User: The target is a DUF3122 domain-containing protein from Cyanophyceae.

Target sequence: MSLLLGSSPALAADSWSLSDGAGHRLAAKVFEQPFPEYPSGLRLRLNAVDGQTRLDHTLQLVLTDSLGQEWSLPNRSEELVQRGEAAVPAGSAQFDLDALMPRPSEALPLHLTVPTTAGAFGFDLTPEQAMTLHAMGSVPRPGTDPQA

Starting nanobody, numbered sequentially: EVQLVESGGGLVQPGGSLRLSCAASGRIFSINAMAWYRQAPGKGRELVAGITTSGSTNYADSVKGRFTISRDNAKNTLYLQMNSLRPEDTAVYYCVALPDFDDFEDVNWELFVLYWGQGTLVTVSS

The two are predicted to dock like this:
């Protein structure tokens, strides 16, 4: 007998890969911040899986679409480690995904401008990859009107 | 206050088995991948096996079919079952926490490790 485990408020906690064609590769992960000592909400974590890219831990991530809409996501890389326990790894960063409002169109590709210590690198999300970001903006939040 | 504490190392004969455990403290276990790294005497550290928060696993070629990584999220414990041990498996084994990602290949692991455990010695010798 199998038991059903409905674990999931897990709204599309998803992973995908990005490549810029110049040898830079990132792994992306979306998740909801589970720890109460940090602001609640969604995070986008990026990991530079190429072994060389060093991500910036203070500058914003910028997203744009082909119609010129622009979003700036605050850096939350300090959340990767407890204060005073370890340094934030150079190959990892994370960003406040709740700042992605109004939600991007599901019909348009997105461009990510990722801050690194060697400057900003651009990565394109296909519409399929961007669907997770669009879907997250459509989840109703308690006590507010879900006018997305 | 995050700690990773390994146990289960020891001396074992070739062909034998050991099960390593890693107890994680703090709150990092639920949002991070976990992995085992090892360092043989005089060598660099290498990935042995990793497991994501969703349960997806990755293994070094040298241990596939012999080692099994698993995690118990309710107990915040990571395991490595090591079977058919060989002398070349002799190393200090480290439990590590990593940012969650799907691909461990070609990764400069120093850029990713958030926390290292203290290590547990495994010696495979007749």
């Amino acid at each position: 007998m199998s038991l059903l485990l409905g674990s999931s408020p897990a709204l599309a906690a998803d992973s995908w890969s990005l490549s810029d064609g110049a040898g830079h590769r990132l792994a992306a992960k979306v998740f909801e911040q589970p720890f109460p000592e940090y602001p609640s909400g969604l995070r986008l974590r990026l990991n530079a899986v190429d072994g060389q890219t060093r991500l910036d831990h203070t500058l914003q991530l910028v997203l744009t679409d082909s119609l010129g809409q622009e979003w700036s996501l605050p850096n939350r890389s300090e959340e990767l480690v407890q204060r005073g326990e370890a340094a934030v790894p150079a190959g990892s960063a994370q960003f406040d995904l709740d700042a992605l409002m109004p939600r991007p169109s599901e019909a348009l590709p997105l461009h990510l401008t990722v801050p690194t210590t060697a400057g900003a690198f651009g990565f394109d999300l296909t519409p399929e990859q961007a669907m997770t970001l669009h879907a997250m903006g459509s989840v109703p939040r308690p006590g507010t009107d879900p006018q997305a | 206050e995050v700690q990773l504490v390994e146990s289960g190392g020891g001396l074992v004969q070739p062909g034998g088995s050991l099960r390593l455990s890693c107890a994680a403290s703090g709150r990092i276990f639920s949002i991070n991948a976990m992995a085992w790294y090892r360092q043989a005497p005089g060598k660099g550290r290498e990935l042995v096996a990793g497991i994501t928060t969703s349960g997806s696993t990755n293994y070094a070629d040298s241990v596939k079919g012999r080692f099994t990584i698993s995690r118990d999220n309710a107990k915040n414990t990571l395991y490595l079952q090591m079977n058919s041990l060989r002398p070349e498996d002799t190393a200090v084994y480290y439990c590590v926490a990593l940012p969650d990602f799907d691909d461990f290949e070609d990764v400069n692991w120093e850029l990713f490790v958030l926390y290292w455990g203290q290590g547990t010695l495994v010696t495979v010798s007749s």

Reply: All structures and outcomes here come from a structural model, so they are plausible predictions that no measurement has checked.

User: What do P99E, D102G and F112G do in the binder's CDR3 loop?

Reply: The starting nanobody has no reliable placement on the target, so the partners of Pro99, Asp102 and Phe112 are unknown. This design is a poorer predicted binder. Its position is also uncertain, leaving no contacts to explain the drop.

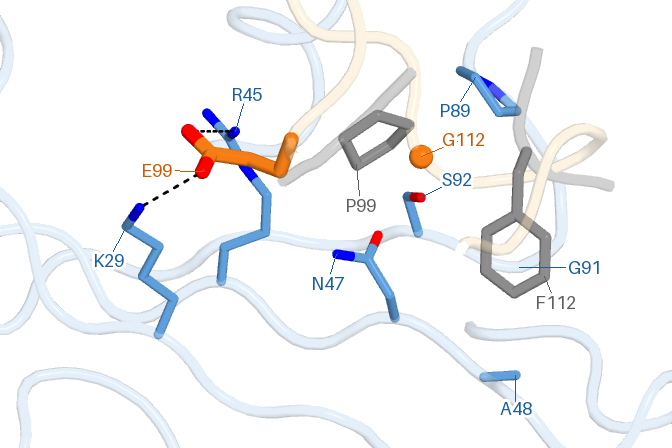
P99E and F112G near target Lys29, Arg45, Asn47 and Gly91, with old side chains gray, new ones orange and target residues blue. Dashes in these pictures mark polar contacts in a single prediction; only those that persist from model to model count as bonds in the text.

User: How about D102N with V113M?

Reply: Asp102 and Val113, both in CDR3, have no known partners. Predicted binding stays about the same, and the nanobody still finds no definite position.

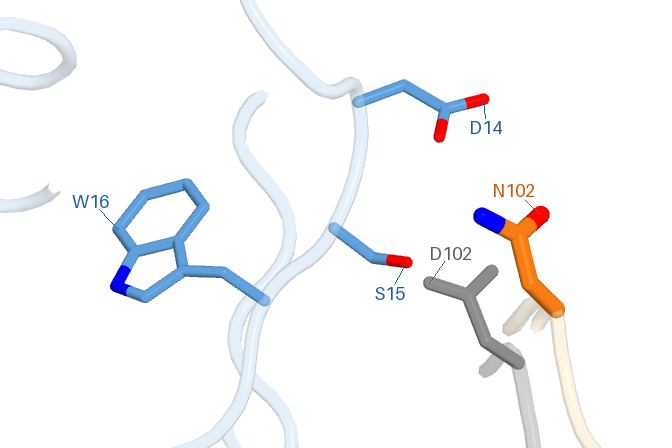
D102N beside target Asp14, Ser15 and Trp16.

User: And I28F with D100N?

Reply: No contacts can be assigned to Ile28 in CDR1 or Asp100 in CDR3. Adding the ring and removing the charge gives a poorer predicted binder, too uncertainly placed to show why.

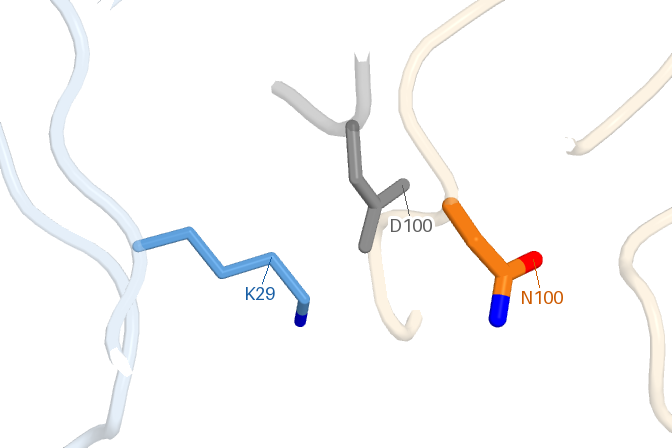
D100N beside target Lys29.

User: What happens with R27K and Y115H?

Reply: Arg27 in CDR1 and Tyr115 in CDR3 likewise lack established partners. The design is neither a better nor a poorer predicted binder. Lys27 does rest against target Pro34, and His115 grazes target Leu80 and Gln82, but the swaps are not kept.

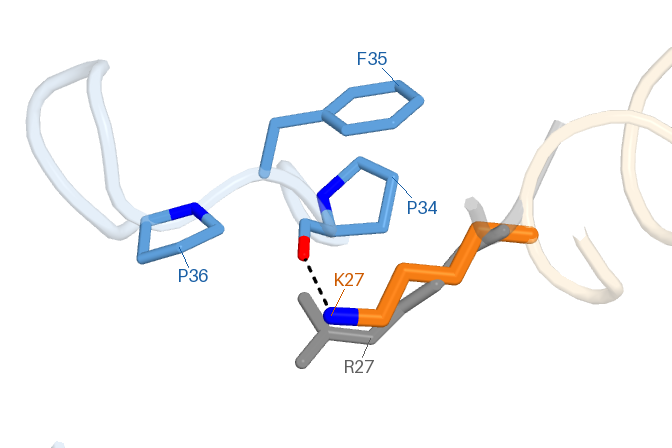
R27K near target Pro34, Phe35 and Pro36, with the old binder laid onto the new pose.

User: What about R27H with P99Y?

Reply: What Arg27 and Pro99 touch at the start is unresolved. The pair makes a poorer predicted binder, with no dependable contacts to suggest a cause.

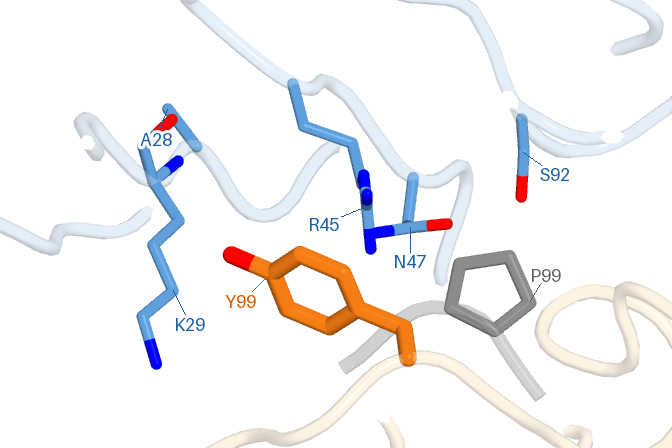
P99Y near target Lys29, Arg45 and Asn47.

User: How do N32G, D106E and Y115F fare?

Reply: Asn32 sits in CDR1, and Asp106 and Tyr115 in CDR3, all without clear partners. Again the result is a poorer predicted binder whose placement is too doubtful to interpret.

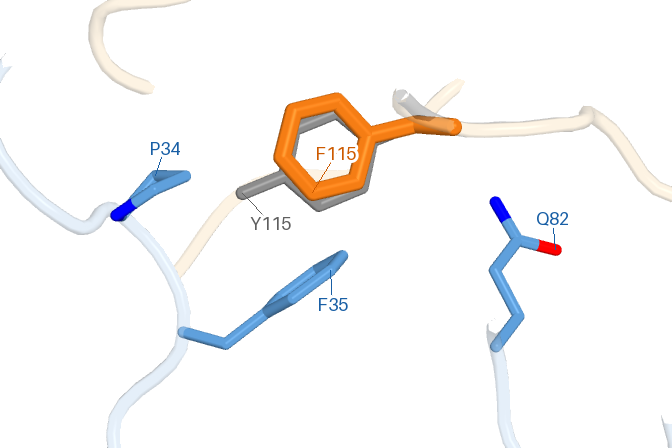
Y115F near target Pro34, Phe35 and Gln82, with the old binder laid onto the new pose.

User: And D100W, N108Y and L114V?

Reply: These replace CDR3's Asp100, Asn108 and Leu114, whose contacts are undetermined. Predicted binding is essentially unchanged. Two added aromatic rings bring no settled pose, and the starting sequence remains the best design so far.

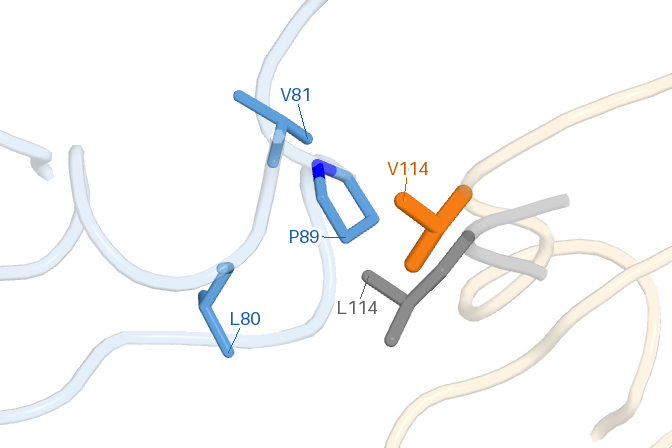
L114V near target Leu80, Val81 and Pro89.

User: What do D102G and L111G do?

Reply: Neither Asp102 nor Leu111 in CDR3 has an identifiable partner. This is a far better predicted binder and becomes the best design so far. The nanobody now has a defined position, with Gly111 brushing target Pro89 and Gly102 making no lasting contact.

Glycine has no side chain and allows unusual backbone angles, so it may let the loop bend or approach more closely. Neither swap is tested alone, and both carry forward.

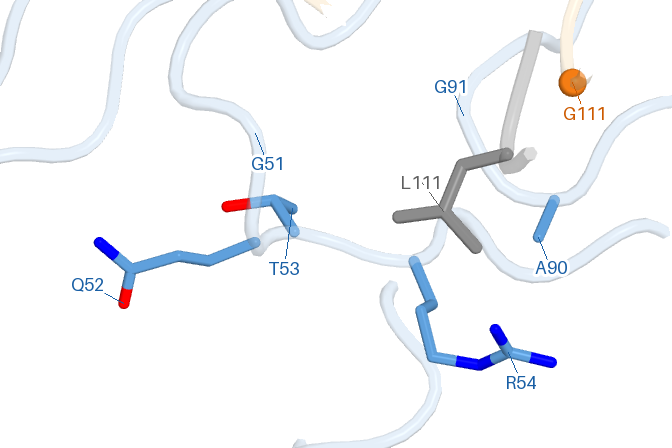
L111G near target Gly51, Gln52, Arg54 and Gly91.

User: From there, what about I28T, N58Y and G111L?

Reply: Ile28 lightly touches target Phe35, Asn58 in CDR2 has no consistent partner, and Gly111 brushes target Pro89. The swaps give a far poorer predicted binder, and the defined pose disappears. Restoring leucine at 111 may obstruct the loop's approach, though the other swaps could contribute.

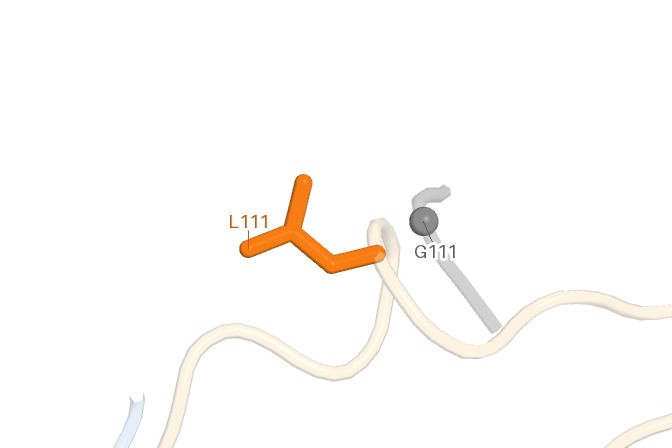
G111L, with no target residue close enough to be drawn.

User: What about I28T, E105H and F112L?

Reply: Ile28 grazes target Phe35, Glu105 in CDR3 holds no steady contact, and Phe112 lies against target Gly91. The result is a better predicted binder, so all three swaps enter the best design so far.

Leu112 reaches target Asn47 as well as Gly91, while Thr28 still only grazes target Phe35 and His105 stays unengaged. The pose shifts: binder Arg27 trades target Pro34 for a salt bridge with target Glu37, binder Ile31 meets target Phe35, and binder Pro99 meets target Arg45. Binder Val2 loses its contact with target Phe35 and its backbone hydrogen bond to target Gln82. The smaller, branched leucine may seat the loop better than a flat ring, although its effect is not isolated.

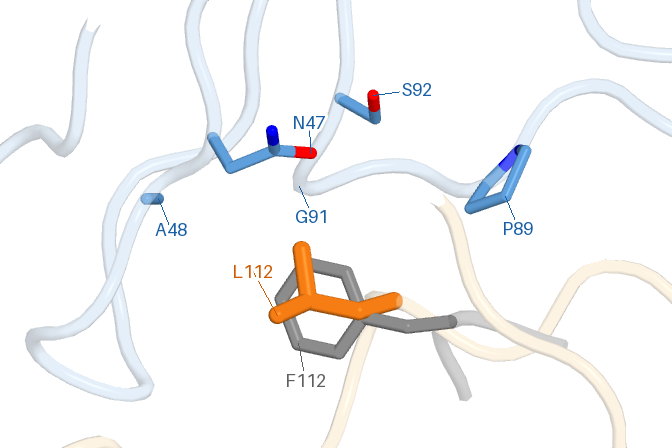
F112L near target Asn47, Pro89 and Gly91.

User: How does N58Y with L112F compare?

Reply: Asn58 has no regular partner, while Leu112 nestles against target Asn47 and Gly91. This design is a poorer predicted binder. Tyr58 finds no steady contact, Phe112 keeps only target Gly91, and binder Gly111 loses a backbone hydrogen bond with that same glycine.

Binder Ile31 gains contacts with target Phe31 and Pro34 and a backbone hydrogen bond to target Arg45, apparently without making up the loss. The ring at 112 is the likelier cause, perhaps by disturbing the neighboring backbone pairing.

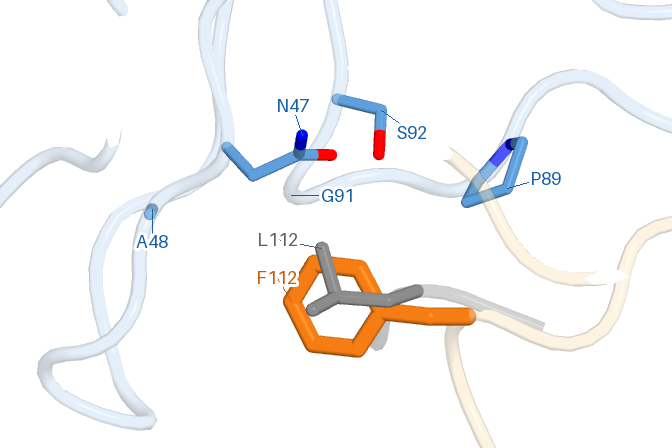
L112F near target Asn47, Pro89 and Gly91.

User: What do R27Y and I31F do in CDR1?

Reply: Arg27 and Ile31 both lean on target Phe35, and Arg27 pairs its positive charge with target Glu37. A poorer predicted binder results. Tyr27 merely skims target Gln82, while binder Phe31 covers target Pro34 and Phe35. Binder Val2 picks up target Gln82, and binder Pro99 moves from target Arg45 to Asn47. Neutral tyrosine cannot replace the salt bridge, a loss that may outweigh the added packing.

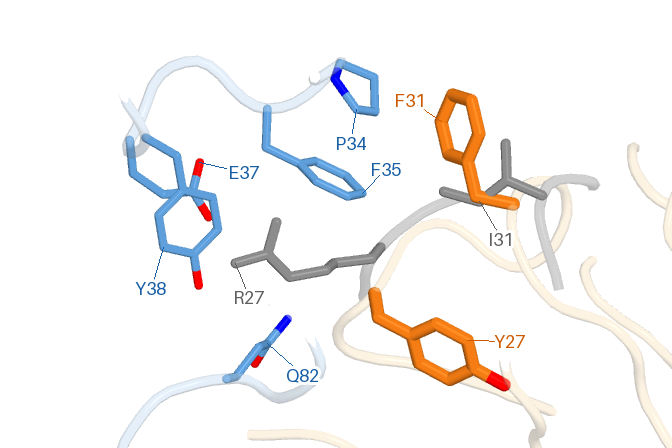
R27Y and I31F near target Pro34, Phe35, Glu37 and Gln82.

User: And V107I, G111F and L112G in CDR3?

Reply: Val107 rests on target Val49, Gly111 bonds backbone to backbone with target Gly91, and Leu112 contacts target Asn47 and Gly91. The design is a far poorer predicted binder and can no longer be placed reliably. Bulk at 111 plausibly blocks the close approach while Gly112 removes packing, but the share of each swap is unknown.

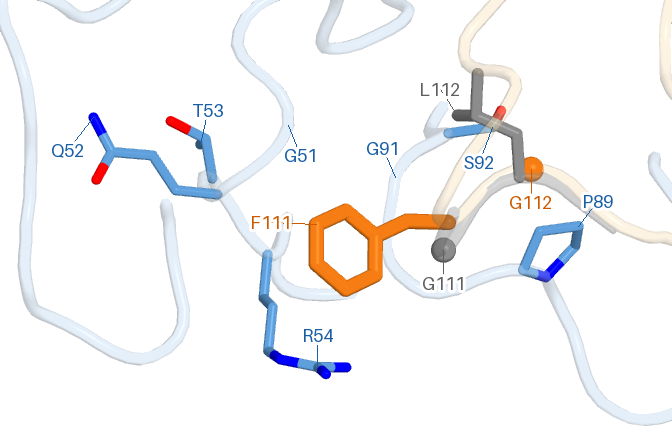
G111F and L112G near target Gly51, Arg54, Pro89 and Gly91.

User: What happens with F101E, N108Q and L114Q?

Reply: In CDR3, Phe101 lies against target Asn47. Asn108 shares a backbone hydrogen bond with target Val49 and touches target Gly51, and Leu114 sits against target Leu80 and Pro89. Together the swaps make a much poorer predicted binder.

Glu101 now contacts target Ala27, with a backbone hydrogen bond to target Ser15. Gln108 disengages, and Gln114 keeps target Pro89 while hydrogen bonding to the backbone of target Leu80. Binder Pro99 and Trp109 gain target Asn47 and Arg54, respectively, and binder Asp100 exchanges packing on target Lys29 for a backbone hydrogen bond. The new polar contacts probably cannot repay the lost hydrophobic packing and backbone pairing.

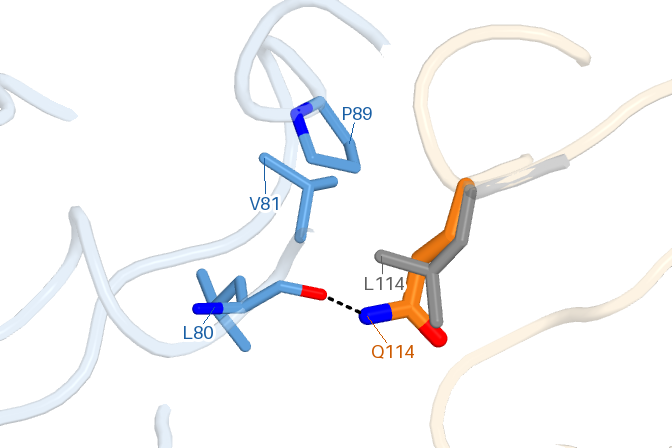
L114Q near target Leu80, Val81 and Pro89.

User: How about P99L, H105E and G111F?

Reply: Pro99 touches target Arg45 and Leu80, His105 has no stable partner, and Gly111 hydrogen bonds with target Gly91. This one is a poorer predicted binder by a wide margin.

Leu99 contacts target Leu80 and Pro89, and Glu105 stays free. Phe111 spreads over target Gly51, Gln52, Arg54 and Gly91 but lacks the backbone bond. Binder Asp100 and Leu114 lose their packing on target Lys29 and Leu80, respectively, and binder Tyr115 loses its hydrogen bond to target Gln82. The large ring may wedge the loop away, so that touching more residues locally costs contacts elsewhere.

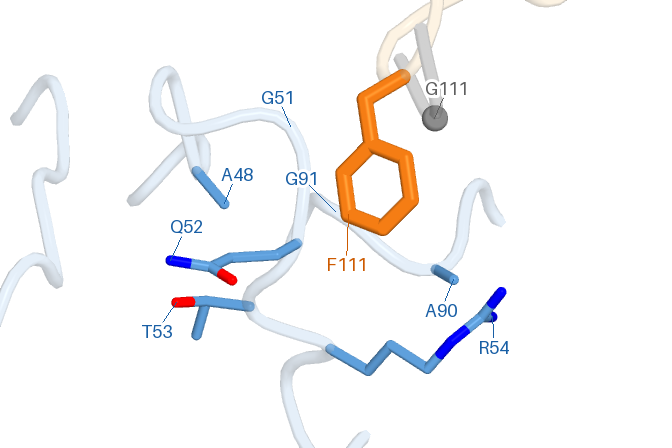
G111F near target Gly51, Gln52, Arg54 and Gly91.

User: What about F104I, N108F and L114I?

Reply: Phe104 in CDR3 lies across target strand residues Ser15, Trp16, Ser17 and Ala27. Asn108 engages target Val49 and Gly51, and Leu114 meets target Leu80 and Pro89. The outcome is a far poorer predicted binder, in a different pose. Ile104 has no lasting contact, Phe108 just reaches target Ala10, and Ile114 retains only target Pro89. All three new side chains are hydrophobic, which suggests that shape matters here as well as greasiness.

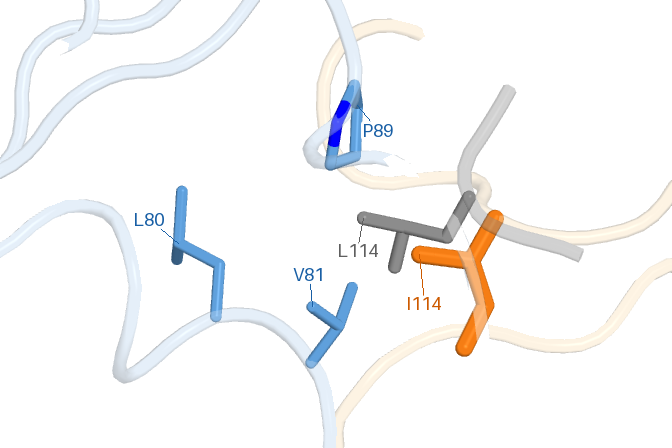
L114I near target Leu80, Val81 and Pro89.

User: And D100Q, F101H and H105W?

Reply: Asp100 lies against target Lys29 and forms a salt bridge with it, Phe101 touches target Asn47, and His105 is unengaged. These swaps yield a far poorer predicted binder with no trustworthy placement. Losing the charge pair and making the ring at 101 more polar are plausible causes, but there are no new contacts to confirm either.

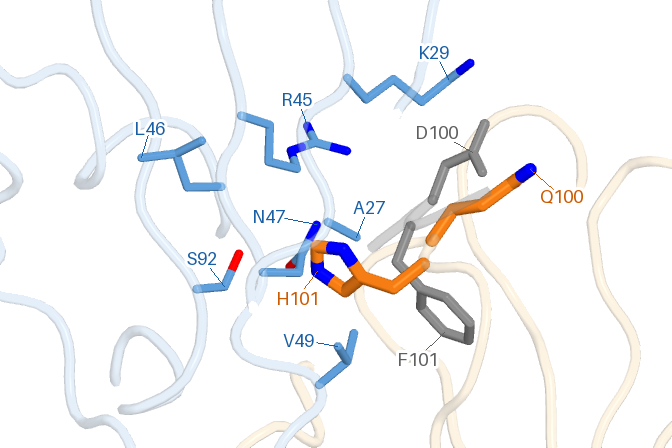
F101H and D100Q near target Lys29, Arg45 and Asn47, with the variant laid onto the earlier design's pose.

User: Which design is best overall?

Reply: The one carrying I28T, D102G, E105H, L111G and F112L. It is a far better predicted binder than the start, though its modelled interface is only moderately confident.

Its sequence: EVQLVESGGGLVQPGGSLRLSCAASGRTFSINAMAWYRQAPGKGRELVAGITTSGSTNYADSVKGRFTISRDNAKNTLYLQMNSLRPEDTAVYYCVALPDFGDFHDVNWEGLVLYWGQGTLVTVSS

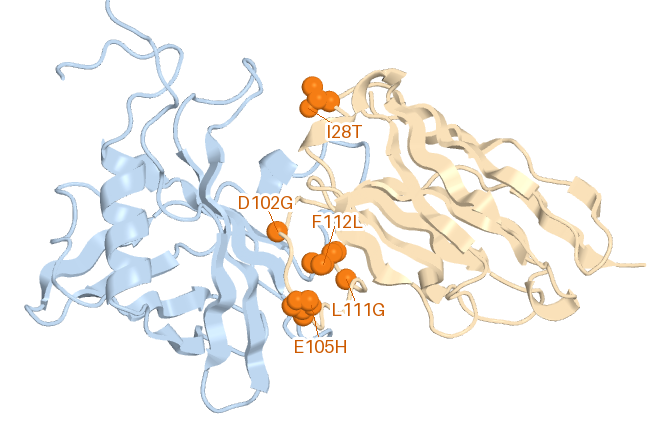
The whole final complex, with the target pale blue, the binder pale orange and side chains that differ from the start as orange spheres.

User: What does this target want from a binder?

Reply: The predictions favor a CDR3 that comes close enough to pair backbones, binder Asn108 with target Val49 and binder Gly111 with target Gly91. That appears to suit glycine at 111, beside leucine rather than phenylalanine at 112.

Around those bonds, they favor well-fitted hydrophobic side chains: Phe104 on the target strands near Trp16, Phe101 on target Asn47, Val107 on target Val49, and Pro99 and Leu114 on target Leu80. Tyr115 combines packing on target Val81 and Ala86 with a hydrogen bond to the backbone of target Gln82, and CDR1's Ile31 covers target Phe35. They also favor complementary charges, with Asp100 facing target Lys29 and Arg27 facing target Glu37.

The predictions argue against bulk at 111, neutralizing either salt bridge, and polar or differently shaped replacements for the hydrophobic contacts. Because the swaps all come in groups, these preferences for individual positions remain inferences.